# Designing a minibinder against a Rhodococcus DUF3263 protein

The surface this binder covers is a stretch of loop and flanking helices, presenting two tryptophans, a proline, a lysine and acidic side chains. It belongs to a DUF3263 domain-containing protein from an unclassified Rhodococcus, and the binder is a helical chain of 90 residues. All structures and binding outcomes here are computed predictions, not laboratory measurements.

Target: MLLKSDRAILDFALKWLPWGGGSDEDIMVGFGLSAVQFYSRLQAFLDSGARPQDLNETNVVELYRLCNSHLAQVRRLRK

Starting binder: SKLEEKLIKADVKEAKKGLKEIKAKGEAKSLMDLVVDAAAEDSNLKNALKAAKRLNEVEKILSDYFKKNGIKEDPRAAAIPFFARRQKIN

Folding the sequences together gives this model.
């Protein structure tokens, strides 16, 4: 399915949201994306305003926090 | 909270040692996936795991869950990668 990449990204992020996000390895294996690419794409999806009916406002806030945490961490960290 | 921090640091040290052993067996990913997949389908499990702060609390929650669901994995072996992930241990 052509739209399954955005849907799959959202579903993966929601599954791992309570645990701080999925590992970089799982993201690369499942999506072929670096963590930066994955969270940037998730943030762009959220910024588009698209809201599937199973995505409530609380999850949107938490997903933004997840994206910001991972993207900011890349800029400040080792390696 | 100072006492709690000390206890969690001891838990982190124990998890780090256990994680090395589990990774050597190639089991860390499958055990982590088992827990996360189960929590995605069981809100009570998810909420209990979210509230747990100590390694032994995670182990107890998983032990009860595995018994109820006929899962034959070692609860401690599953608790270690899950706890390590939350403490950001590699």
């Amino acid at each position: 399915m052509l739209l399954k990449s955005d849907r799959a990204i959202l579903d993966f992020a929601l599954k791992w949201l309570p645990w701080g996000g999925g590992s970089d390895e799982d993201i690369m294996v499942g999506f072929g994306l670096s963590a930066v690419q994955f969270y940037s794409r998730l943030q762009a999806f959220l910024d588009s305003g698209a809201r599937p009916q199973d995505l409530n406002e609380t999850n949107v806030v938490e997903l933004y926090r997840l994206c910001n945490s991972h993207l900011a961490q890349v800029r400040r960290l080792r390696k | 909270s100072k006492l709690e921090e000390k206890l969690i640091k001891a838990d982190v040290k124990e998890a780090k040692k256990g994680l090395k052993e589990i990774k050597a067996k190639g089991e860390a990913k499958s055990l982590m996936d088992l827990v996360v997949d189960a929590a995605a389908e069981d809100s009570n499990l998810k909420n209990a795991l979210k509230a747990a702060k100590r390694l032994n609390e995670v182990e107890k929650i998983l032990s009860d869950y595995f018994k109820k669901n006929g899962i034959k994995e070692d609860p401690r072996a599953a608790a270690i990668p899950f706890f390590a992930r939350r403490q950001k241990i590699n």

Each design mutates the incumbent, the best binder so far, and is compared with it. Mutations are discarded unless the design takes over.

## Design 1: F82L + R85M

In binder helix 5, Phe82 rests against target Trp19, while Arg85 hydrogen-bonds to the backbone of target Gly21 and Gly22. What happens with leucine and methionine in their places?

Prediction: The pair is expected to reduce affinity. Leu82 still meets Trp19, and Met85 contacts Trp16, Trp19, Gly22 and Ser23. However, the backbone hydrogen bonds vanish and binder Lys46 and Lys50 leave Trp19. Either mutation could be responsible.

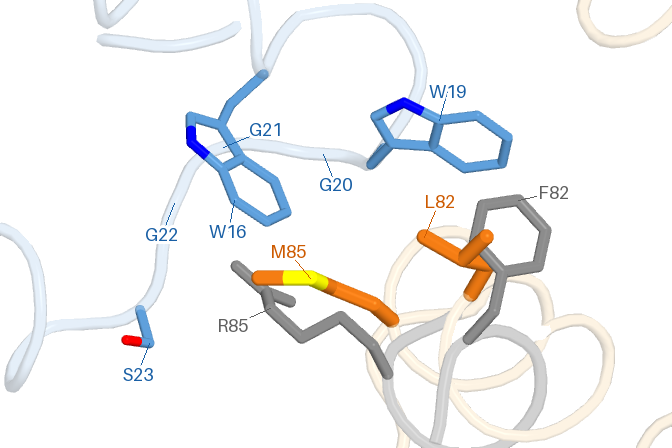
F82L + R85M near target Trp16, Trp19 and Gly20 to Ser23, with old side chains gray, new ones orange and target residues blue. Dashes in these pictures mark polar contacts in a single prediction; a bond that most other predictions lack is treated as absent in the text.

## Design 2: M32Q

Met32, in binder helix 2, lies against target Trp16. How does polar glutamine fare there?

Prediction: Affinity is expected to fall sharply, and the binder cannot be placed reliably. In this sequence, methionine's hydrophobic contact may be hard to spare.

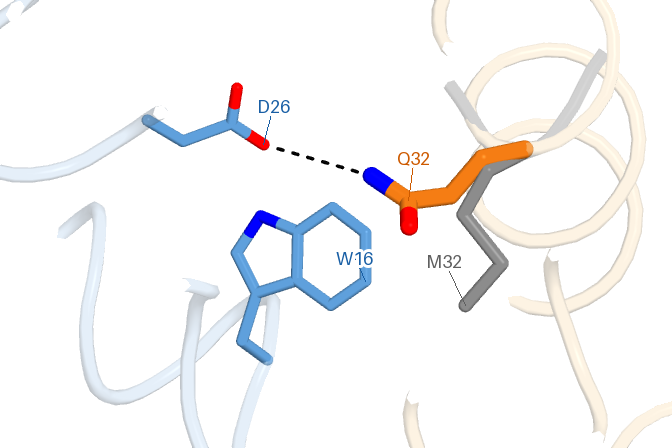
M32Q beside target Trp16 and Asp26.

## Design 3: R86Q

Arg86, in binder helix 5, only grazes target Trp19. What does a shorter, neutral glutamine do?

Prediction: Expected affinity is about the same. Gln86 settles against Trp19, apparently adding little.

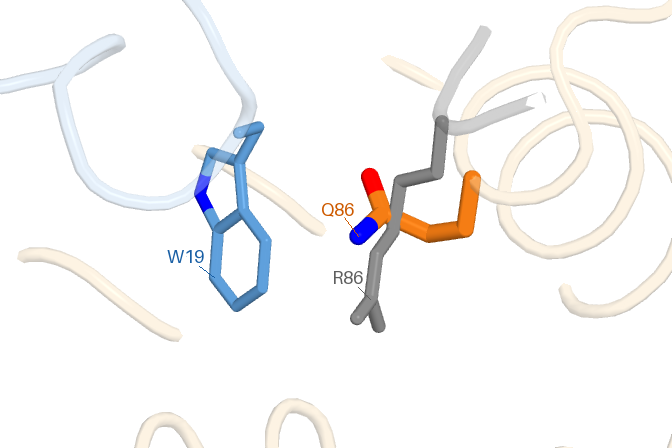
R86Q beside target Trp19.

## Design 4: K29Y + F82W

Binder Lys29, in helix 2, forms a salt bridge with target Asp26, and Phe82 touches target Trp19. What follows from placing large aromatics at both?

Prediction: This design is expected to reduce affinity greatly, with no dependable binding arrangement. Tyrosine cannot make the salt bridge and tryptophan may crowd Trp19, but their effects cannot be separated.

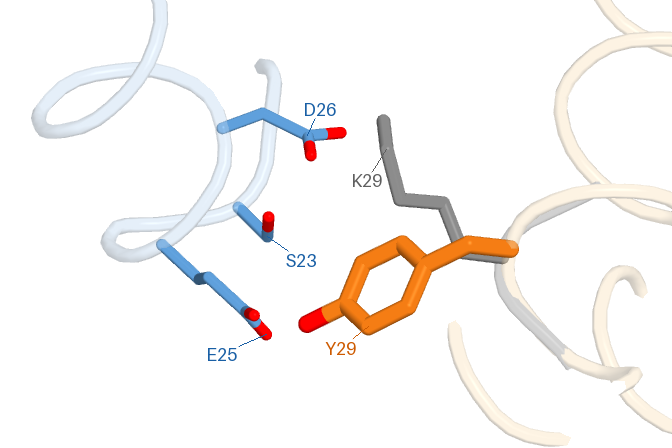
K29Y, laid onto the earlier pose, near target Ser23, Glu25 and Asp26.

## Design 5: R85F + R86Q

Binder Arg85 bonds to the target's glycine backbone, and Arg86 brushes Trp19. What if they become phenylalanine and glutamine?

Prediction: The pair is expected to enhance affinity and becomes the incumbent. Phe85 lies against both target tryptophans, and Gln86 against Trp19. Since R86Q alone changes little, the gain probably comes from Phe85, whose nonpolar contacts seem to outweigh the lost hydrogen bonds.

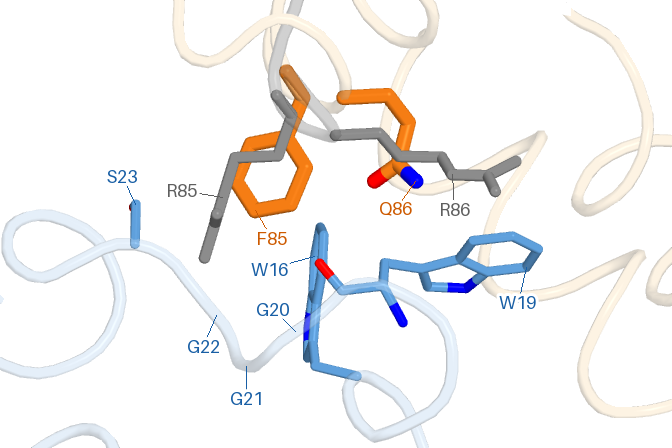
R85F + R86Q near target Trp16, Trp19 and Gly20 to Ser23.

## Design 6: F82G

The ring of binder Phe82 meets target Trp19. What happens when glycine removes the side chain?

Prediction: A large drop in affinity is expected, and the binder's placement becomes uncertain. Glycine offers Trp19 no side-chain surface and may also loosen helix 5.

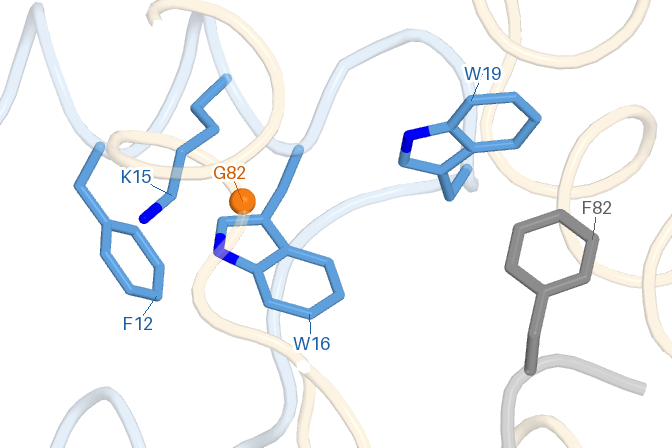
F82G, laid onto the earlier pose, near target Phe12, Lys15, Trp16 and Trp19.

## Design 7: D33H

Asp33, in binder helix 2, sits near target Asp26, which is also negative. How does histidine compare?

Prediction: D33H is expected to enhance affinity and is carried forward. His33 hydrogen-bonds to Asp26 and leans on Trp16. Binder Lys29 adds a salt bridge to target Glu25, and binder Ala40 reaches target Lys15. Replacing repulsion with a hydrogen bond plausibly seats the helix better.

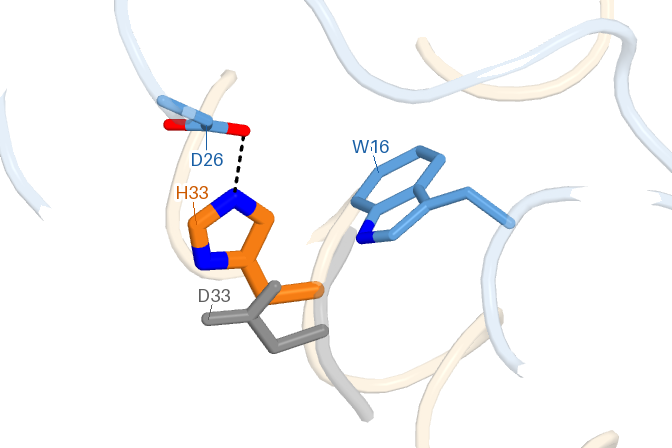
D33H beside target Trp16 and Asp26.

## Design 8: K46N

Lys46, in binder helix 3, lies along target Pro18 and Trp19. What is the effect of asparagine?

Prediction: Expected affinity falls steeply. Asn46 scarcely reaches either residue, suggesting that lysine's long hydrocarbon stem is useful here.

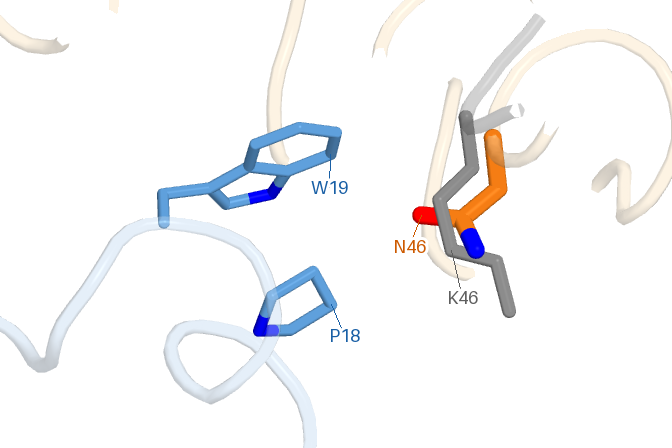
K46N beside target Pro18 and Trp19.

## Design 9: Q86R

Binder Gln86 contacts target Trp19. Does restoring arginine matter?

Prediction: No appreciable change in affinity is expected, so Gln86 stays. Arg86 also rests on Trp19, and the tie supports crediting Phe85 in design 5.

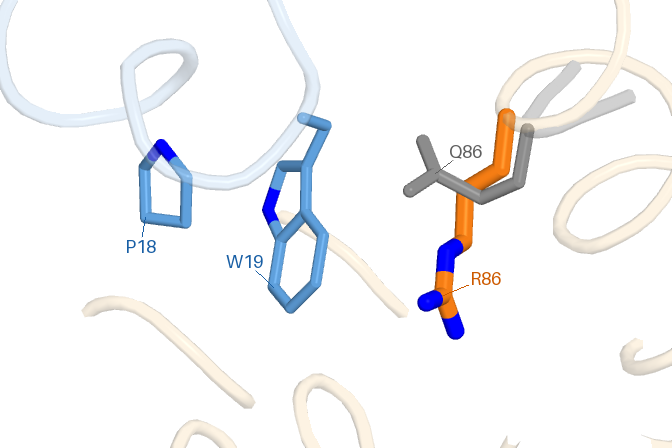
Q86R beside target Pro18 and Trp19.

## Design 10: A39R

Ala39, in binder helix 2, now makes only glancing contact with target Trp19. What does a long, charged arginine bring?

Prediction: It is expected to reduce affinity drastically, and no trustworthy complex emerges. Arginine may lack room, or be repelled by target Lys15.

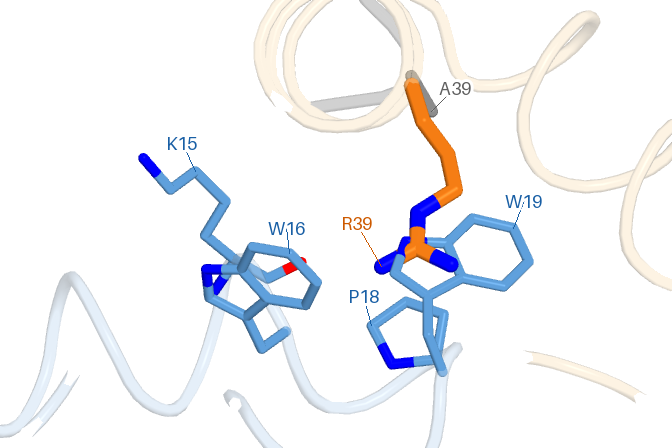
A39R, laid onto the earlier pose, near target Lys15, Trp16, Pro18 and Trp19.

## Design 11: H33L

Binder His33 touches target Trp16 and hydrogen-bonds to Asp26. How does nonpolar leucine perform?

Prediction: Lower affinity is expected. Leu33 only skims Lys15 and Trp16. Although binder Ala39 moves onto Trp19, the Lys29–Glu25 and Ala40–Lys15 contacts disappear. Histidine thus seems to do more than remove a negative charge.

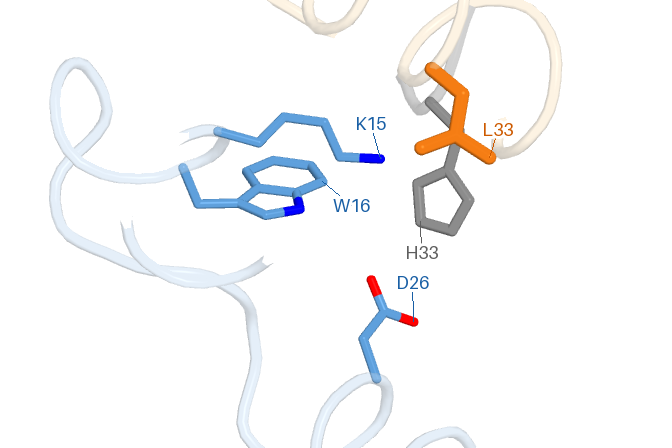
H33L beside target Lys15, Trp16 and Asp26.

## Design 12: K29M + F85Y

Binder Lys29 pairs with target Glu25 and Asp26, while Phe85 covers both tryptophans. What do methionine and tyrosine change?

Prediction: Affinity is expected to hold roughly level, and the incumbent stays. Met29 touches Glu25 without salt bridges. Tyr85 keeps both tryptophan contacts and hydrogen-bonds to the backbone of Gly21 and Ser23. A loss and a gain may cancel, or both may be minor.

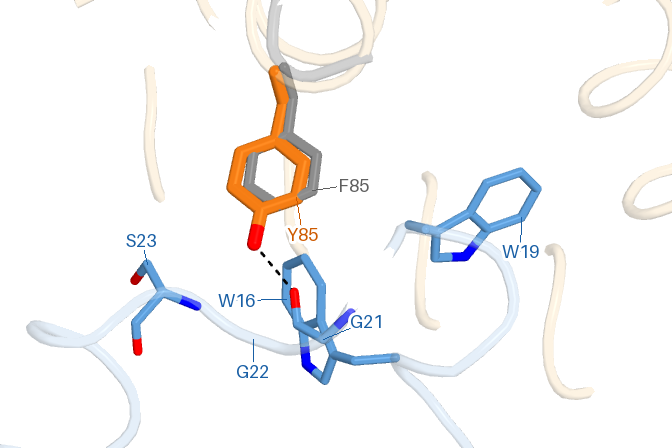
F85Y near target Trp16, Trp19 and Gly21 to Ser23.

## Design 13: F85L

Binder Phe85 spans target Trp16 and Trp19. What happens with the smaller leucine?

Prediction: Expected affinity hardly moves, and Phe85 is kept. Leu85 touches only Trp19, from which binder Leu49 and Gln86 withdraw. The contacts do not explain the tie, but an aromatic ring appears optional.

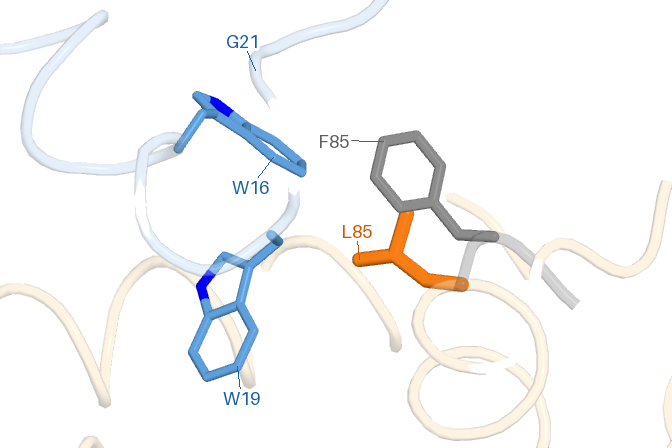
F85L near target Trp16, Trp19 and Gly21.

## Design 14: M32Q

Binder Met32 still lies against target Trp16, now with His33, Phe85 and Gln86 present. How does glutamine fare in this setting?

Prediction: Here it is expected to enhance affinity, giving a new incumbent. Gln32 keeps the Trp16 contact, and binder Lys29 gains a hydrogen bond to target Ser23. The reversal from design 2 shows that context matters: perhaps His33 and Phe85 now cover Trp16 well enough to accommodate a polar neighbor.

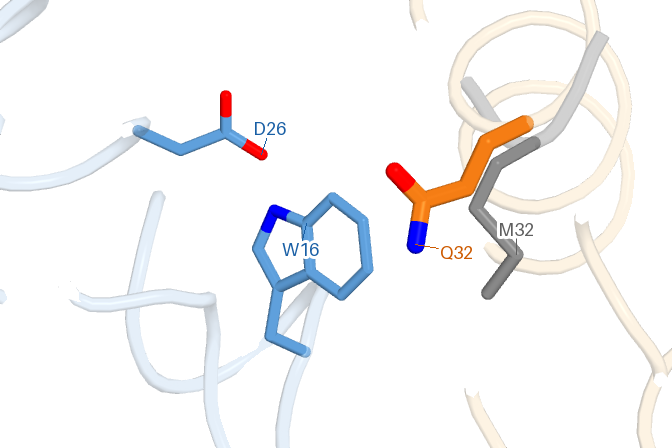
M32Q beside target Trp16 and Asp26.

## Design 15: L7E + Q32F

Leu7, in binder helix 1, has no lasting target contact, while Gln32 meets target Trp16. What results from glutamate and phenylalanine?

Prediction: Much weaker affinity is expected. Phe32 touches Trp16, but binder Phe85 loses it, Lys29 loses Ser23, and Lys50 loses Pro18. The new ring may displace its neighbors, or Glu7, still without steady target contact, may disturb the binder's fold.

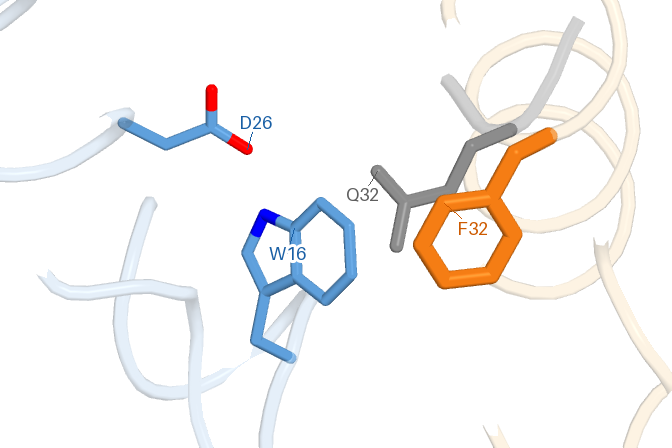
Q32F beside target Trp16 and Asp26.

## Design 16: K46F

Binder Lys46 runs along target Pro18 and Trp19. How does an aromatic ring compare?

Prediction: K46F is expected to reduce affinity substantially. Phe46 touches both residues, and binder Lys50 trades its packing on Pro18 for a hydrogen bond to that residue's backbone. The Leu49–Trp19 and Lys29–Glu25 contacts are lost. A rigid ring may shift the interface where flexible lysine fits.

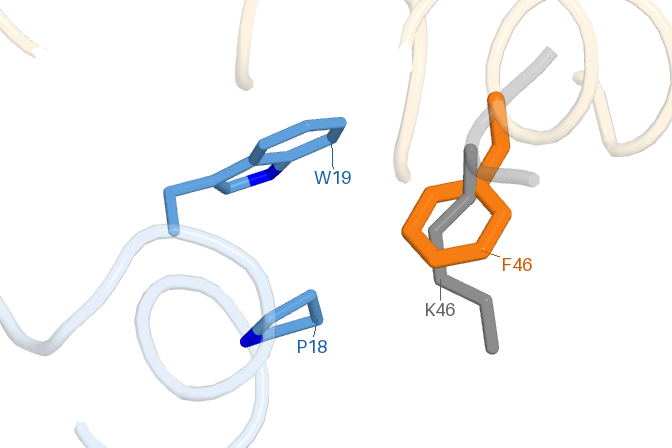
K46F beside target Pro18 and Trp19.

## Design 17: F85D + Q86L

Binder Phe85 contacts both target tryptophans, and Gln86 contacts Trp19. What if they become aspartate and leucine?

Prediction: Affinity is expected to decline. Leu86 keeps the Trp19 contact, but Asp85 hardly reaches that ring. A short, charged residue on a nonpolar patch is the likelier cause, though neither mutation is tested alone.

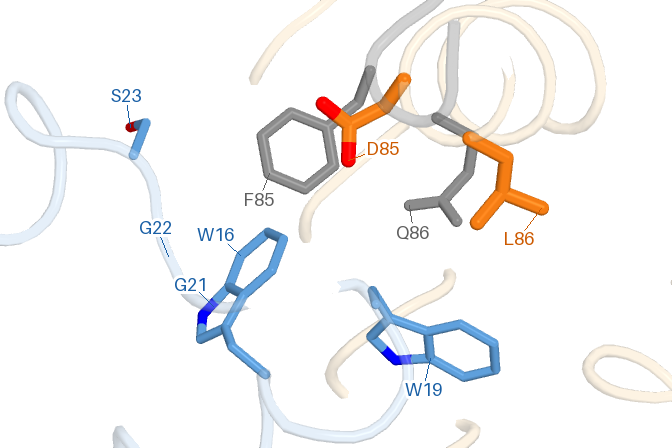
F85D + Q86L near target Trp16, Trp19 and Gly21 to Ser23.

## Design 18: K46L + L49G

In binder helix 3, Lys46 touches target Pro18 and Trp19, and Leu49 touches Trp19. What do leucine and glycine do?

Prediction: Together they are expected to reduce affinity severely, leaving the bound arrangement unresolved. Both shorten side chains around Trp19, and glycine may destabilize the helix. Their shares are unknown.

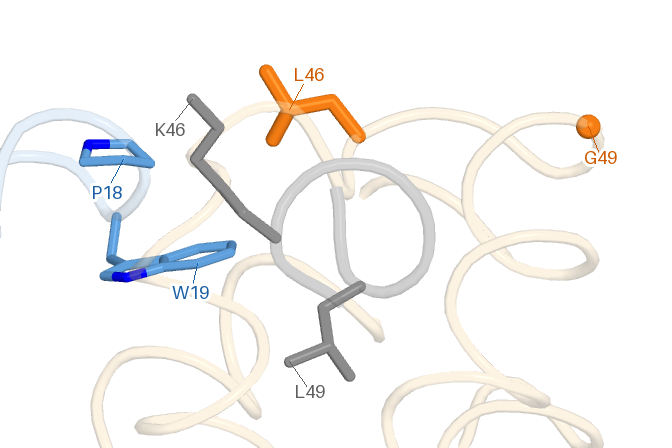
K46L + L49G, laid onto the earlier pose, near target Pro18 and Trp19.

## The final design

Design 14 is the best overall, carrying M32Q + D33H + R85F + R86Q. Its interface is modelled with confidence, and its predicted affinity is far above that of the starting binder.

Final binder: SKLEEKLIKADVKEAKKGLKEIKAKGEAKSLQHLVVDAAAEDSNLKNALKAAKRLNEVEKILSDYFKKNGIKEDPRAAAIPFFAFQQKIN

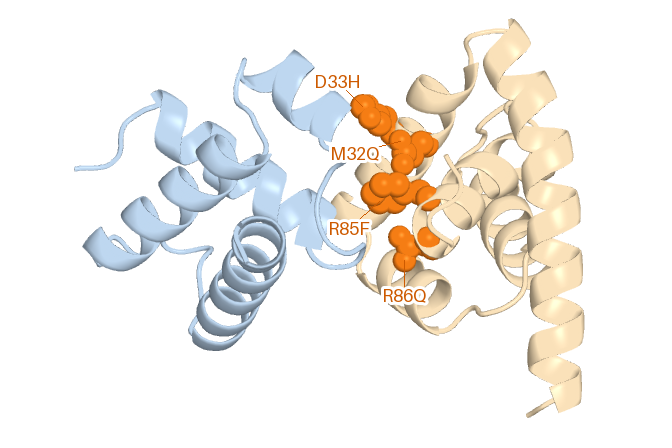
The final complex, target pale blue and binder pale orange, with side chains that differ from the start as orange spheres.

## What this target wants

The predictions favor enclosing target Trp19 with binder Val36, Lys46, Leu49, Lys50, Phe82 and Phe85. Position 46 does best with long, flexible lysine, and 82 with phenylalanine. Position 85 suits a hydrophobic side chain, phenylalanine or leucine, while 86 accepts glutamine or arginine.

Around target Trp16 and Asp26, they favor histidine at 33, which both packs and hydrogen-bonds. Glutamine at 32 helps only in the later background. At the edges, binder Lys29 pairs with Glu25 and Asp26, and Asp37 with Lys15, though neither residue's contribution is isolated.

The predictions disfavor aspartate or leucine at 33, arginine at 39, asparagine or phenylalanine at 46, and glycine at 82. Paired mutations also cast doubt on phenylalanine at 32, glycine at 49, leucine or tryptophan at 82, and aspartate at 85.